User: A tyrosine stands out on a helix of this target, in a site that also offers glutamines and several basic residues. The target is an HTH LysR-type domain-containing protein from Lactobacillus, possibly just one domain of it.

Target sequence: MNDPDIMLNYLETLLKESNFTRAAEHLYISQPYLTQLIKRVEKKLGTTIINRDKVPFTLTESGQIYYQYLEC

Starting antibody Fv: VH: QVQLQESGPGLVAPSQSLSITCTVSGFSLTEYDVNWVRQPPGKGLEWLGMIDDGGNTYYNSALKSRLSISKDNSKSQVFLKMNSLHTDDTARYYCARFDVGGLDYWGQGTTLTVSS VL: DIVLTQSPASLSASVGETVTITCRASGNVRGAVAWYQQKQGKSPQLLVYYADDLADGVPSRFSGSGSGTQYSLKINSLQPDDFGSYYCQHAYSDVFTFGGGTKLEIK

How do they meet?

Model: That tyrosine, target Y33, lies against light A32 and Y92. Heavy M50 and Y58 cover target P32, heavy F98 and V100 meet target Q36, and light D53 pairs with target R40 and K44. Numbering is sequential along each chain. All structures and outcomes here are computed, with no measured affinities behind them.

User: What does light Y49I do?

Model: It is predicted to weaken binding. This framework tyrosine only grazes target K43, and the variant has no reliable pose. The shorter, branched isoleucine may support the neighboring loops less well.

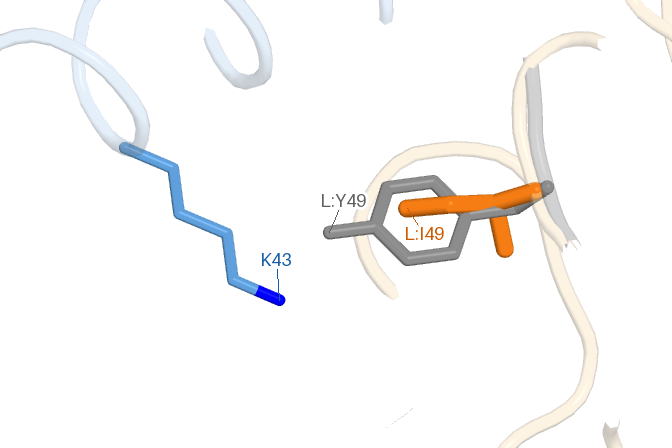
Light Y49I near target K43, with the old side chain gray, the new one orange and the target blue. Only one of the repeated predictions is pictured each time, with dashes for its possible hydrogen bonds; some don't hold up in repeat predictions, and the text doesn't count them.

User: And light S93R?

Model: The variant ranks worse. The CDR-L3 serine brushes target S30, and with arginine the model cannot place the antibody confidently. A long, positive side chain may be hard to accommodate there.

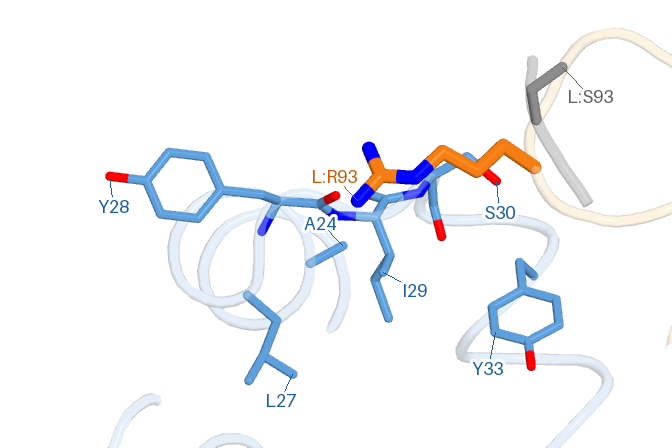
Light S93R laid onto the parent pose, near target Y28, I29, S30 and Y33.

User: What about light D94N?

Model: Predicted binding diminishes. The CDR-L3 aspartate lightly touches target S30, Q31 and P32. Asparagine keeps its size but drops its charge, and no dependable pose emerges. Such faint contacts do not explain the loss.

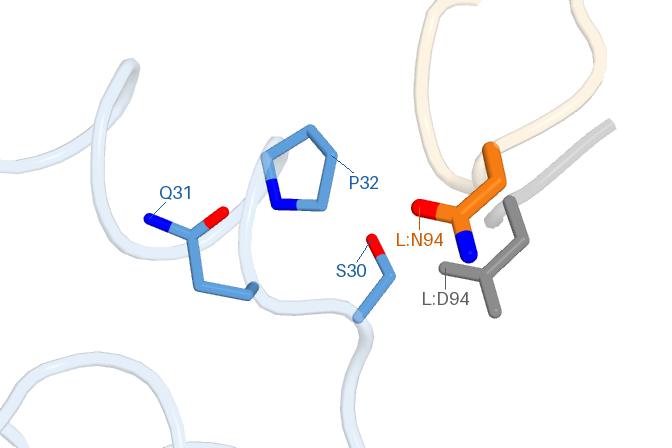
Light D94N beside target S30, Q31 and P32.

User: How does light R30P/D53T fare?

Model: It ranks worse, with an uncertain pose. In CDR-L1, R30 hydrogen-bonds to target Y10 and has a backbone hydrogen bond with Y33. Proline constrains the backbone, while threonine in CDR-L2 cannot replace the salt bridges of D53. Either mutation could be responsible.

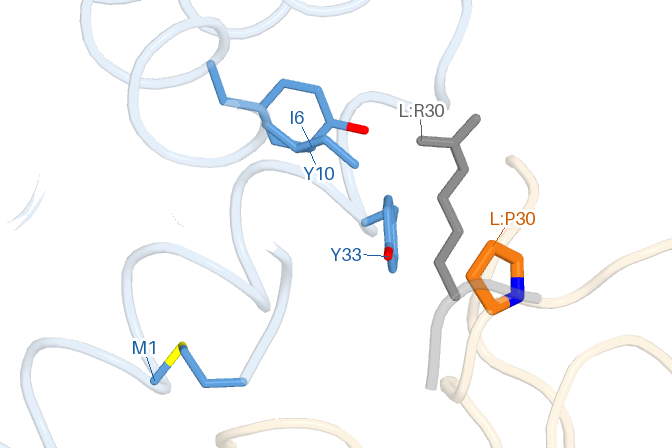
Light R30P near target M1, I6, Y10 and Y33.

User: And heavy G101K?

Model: This is predicted to weaken binding. The CDR-H3 glycine skims target Q36, and the lysine variant finds no trustworthy pose. It may crowd the loop or bring positive charge too near the target's lysines. The starting design remains the parent sequence.

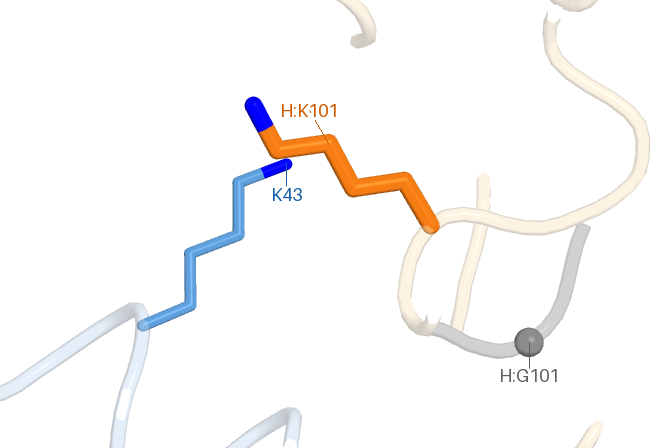
Heavy G101K laid onto the parent pose, near target K43.

User: What happens with light R30N?

Model: It is predicted to strengthen binding and enters the parent sequence. Asparagine gives up the hydrogen bond to target Y10 but keeps the backbone one with Y33, and light Y50 now rests against target L37. The Y10 bond therefore seems dispensable, and a compact polar residue may suit this position.

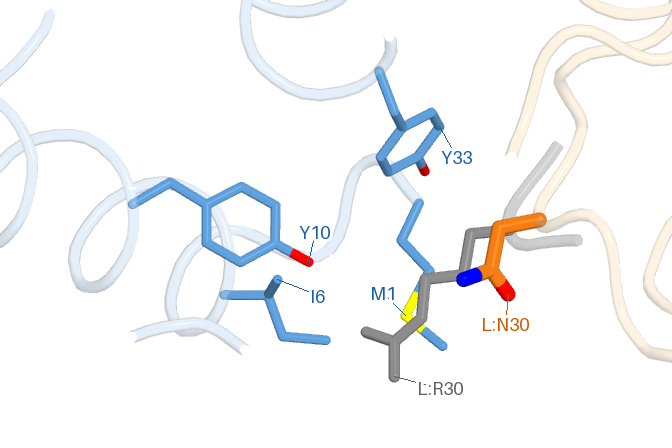
Light R30N near target M1, I6, Y10 and Y33.

User: Does light A91S change anything?

Model: It ranks better and is kept. Both alanine and serine at this CDR-L3 position make only glancing contact with target Y33. The added hydroxyl may suit the polar surroundings near target Q36, though that is an inference.

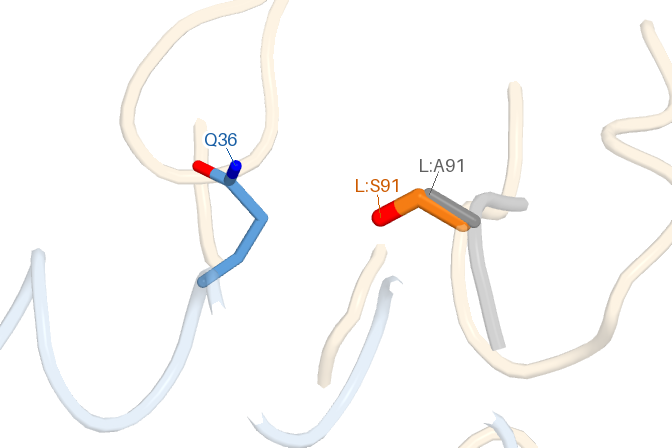
Light A91S near target Q36.

User: What does light D94N do in this parent sequence?

Model: The variant ranks worse. Asparagine settles against target P32, but the pose shifts. Heavy D53 and D99 gain salt bridges to target K39 and K43, respectively, and heavy V100 leans on Q36. Meanwhile heavy M50 leaves target P32, heavy Y58 loses its hydrogen bond to Q31, and heavy E31 loses its backbone bond with K39. The gains apparently do not offset these losses, so D94 stays.

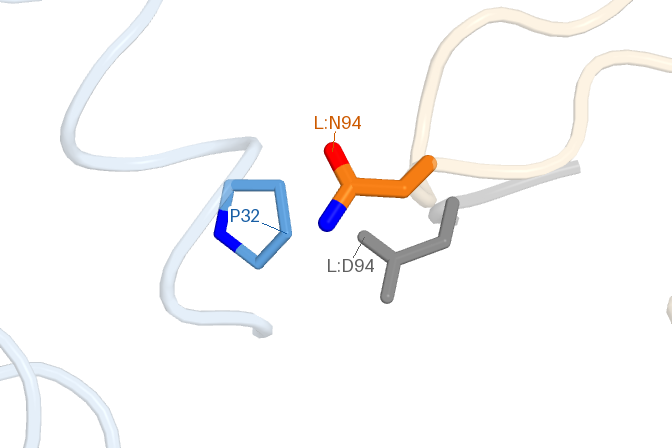
Light D94N near target P32, with the old binder laid onto the new pose.

User: And light G31N?

Model: It is predicted to boost binding and joins the parent sequence. Neither residue holds a steady target contact, so the effect is probably indirect, perhaps through the shape of CDR-L1. Light N30 now lies against target Y33, light Y50 hydrogen-bonds to N2, and heavy D53 pairs with K39. Two links disappear: the backbone bond between heavy V100 and target Q36, and a salt bridge between light D52 and target R40.

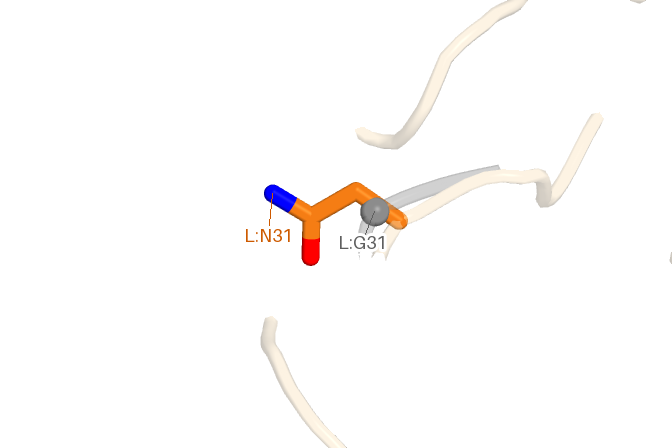
Light G31N, with no target residue close enough to be drawn.

User: What about heavy V100G?

Model: It ranks far worse. This CDR-H3 valine nestles against target K39, R40 and K43, whose long side chains offer nonpolar surface. Glycine removes that packing and probably loosens the loop, with nothing evident to compensate in this parent sequence. No reliable pose results.

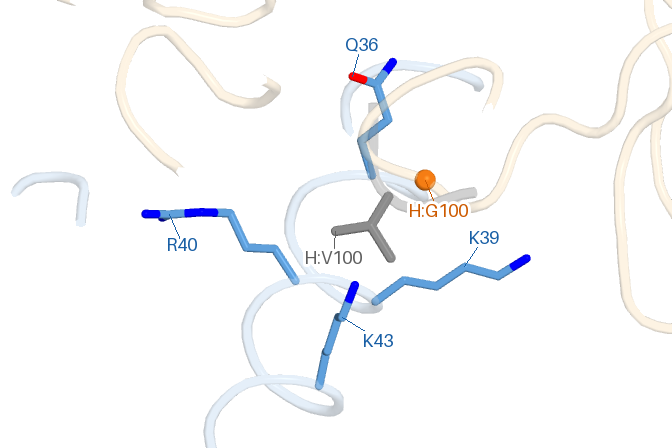
Heavy V100G laid onto the parent pose, near target Q36, K39, R40 and K43.

User: And heavy V100G/light S93T together?

Model: The pair is predicted to diminish binding. Glycine only brushes target Q36 and K39, while threonine adds a faint touch on P32 to the one on S30. That seems too little to replace the valine's packing, and neither mutation is carried forward.

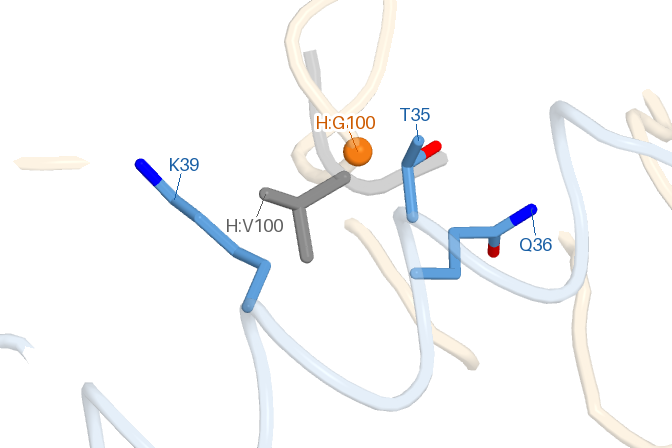
Heavy V100G near target T35, Q36 and K39, with the old binder laid onto the new pose.

User: How about light A32G/Y50S/Y92L?

Model: Predicted binding weakens greatly, and the pose is unresolved. Light A32 and Y92 flank target Y33, and Y92 has a backbone bond with S30. Light Y50 covers target L37 and R40 and hydrogen-bonds to N2. Removing a methyl group and both aromatic rings plausibly strips away much of the fit, but no single mutation can be blamed.

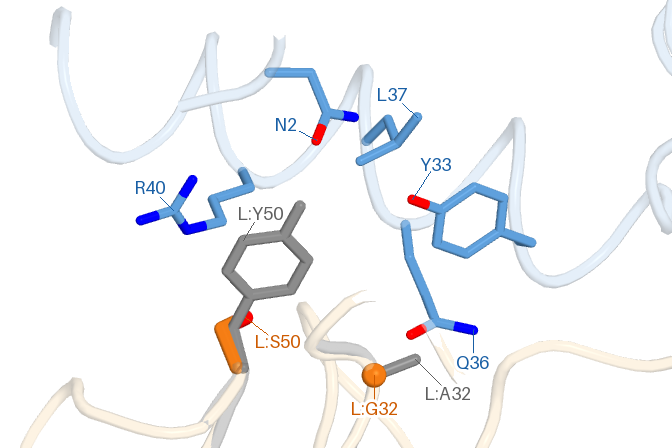
Light Y50S and A32G laid onto the parent pose, near target N2, Y33, Q36, L37 and R40.

User: What comes of heavy F98L/light S93T/light V95T?

Model: The variant ranks better, and all three enter the parent sequence. Leucine lies against target Q36 as phenylalanine does, T93 still grazes S30, and position 95 has no steady contact either way. Target Q36 trades its hydrogen bonds with light S91 for backbone bonds with heavy V100 and G101, and heavy D99 pairs with target K43. The smaller leucine might let CDR-H3 settle closer, but the credit belongs to the combination.

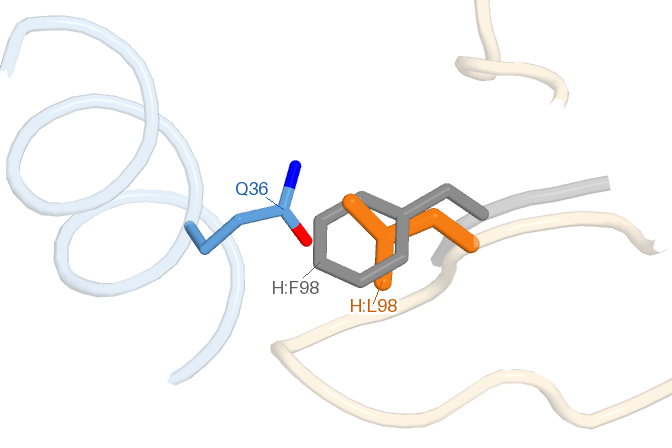
Heavy F98L beside target Q36.

User: And heavy D52P?

Model: It ranks about the same, so the parent sequence stands. The CDR-H2 aspartate only skims target Q31, and proline makes no lasting contact, suggesting that this touch contributes little.

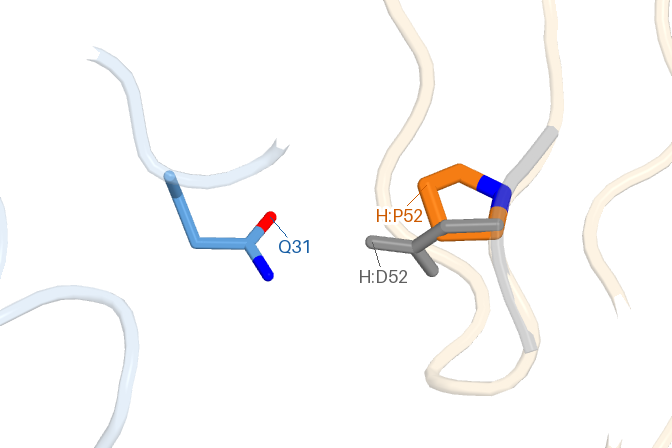
Heavy D52P near target Q31.

User: What does heavy V100G/light D52K do?

Model: It is predicted to strengthen binding, and both mutations are kept. Glycine retains the backbone bond with target Q36 but gives up the packing on K39, R40 and K43. Light Y49 now lies against target R40 and K43, and heavy D104 pairs with K43, while heavy D53 loses its salt bridge to K39. Light 52 has no steady contact before or after.

Glycine may be tolerable here because other residues take over the valine's role. Since the parent sequence also differs from that of the earlier V100G variants, light D52K cannot be singled out as the cause.

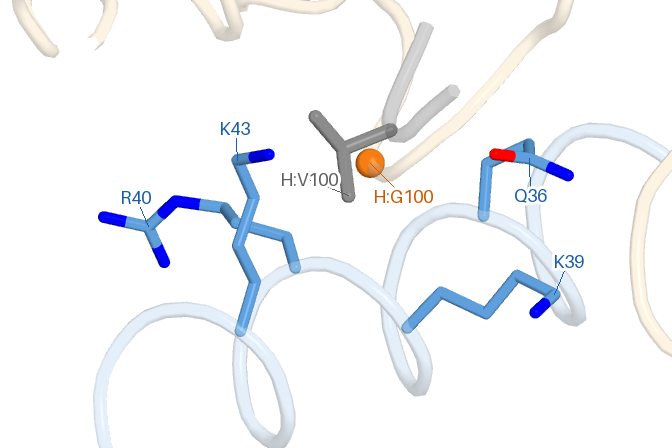
Heavy V100G near target Q36, K39, R40 and K43.

User: Which design is best overall?

Model: That last variant, which ranks far better than the start and has a confidently predicted interface. It carries heavy F98L/V100G and light R30N/G31N/D52K/A91S/S93T/V95T.

Final sequence: VH: QVQLQESGPGLVAPSQSLSITCTVSGFSLTEYDVNWVRQPPGKGLEWLGMIDDGGNTYYNSALKSRLSISKDNSKSQVFLKMNSLHTDDTARYYCARLDGGGLDYWGQGTTLTVSS VL: DIVLTQSPASLSASVGETVTITCRASGNVNNAVAWYQQKQGKSPQLLVYYAKDLADGVPSRFSGSGSGTQYSLKINSLQPDDFGSYYCQHSYTDTFTFGGGTKLEIK

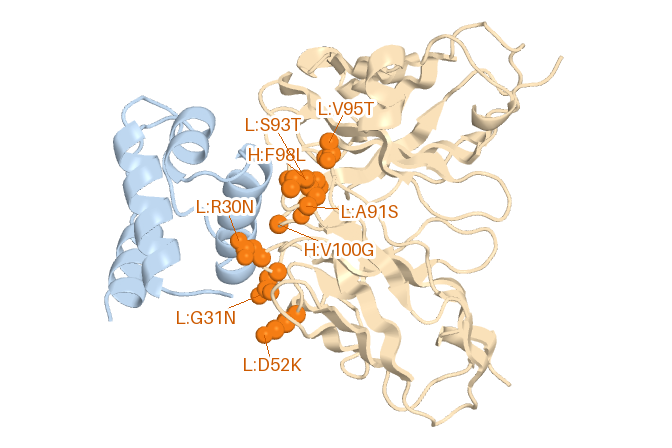
The final complex, with the target pale blue, the binder pale orange and side chains that differ from the start as orange spheres.

User: So what does this target want from a binder?

Model: The predictions favor enclosing target Y33 with small light A32, aromatic Y92 and compact, polar N30. Target P32 takes nonpolar cover from heavy M50, heavy Y58 and light F96, with Y58 also hydrogen-bonding to Q31. Target Q36 suits packing from heavy L98 and hydrogen bonds from heavy D33 and the backbone of heavy G100 and G101.

The basic stretch favors aromatic rings along its side chains and acids at their tips. Light Y49 and Y50 cover target R40, with Y49 also on K43 and Y50 on L37. Light D53 pairs with target R40 and K44, and heavy D99 and D104 with K43.

The predictions disfavor long basic residues at light 93 and heavy 101, isoleucine at light 49, asparagine at light 94, and shrinking light A32, Y50 and Y92 together. Glycine at heavy 100 is favored only in a setting where other residues engage target R40 and K43 in the valine's place.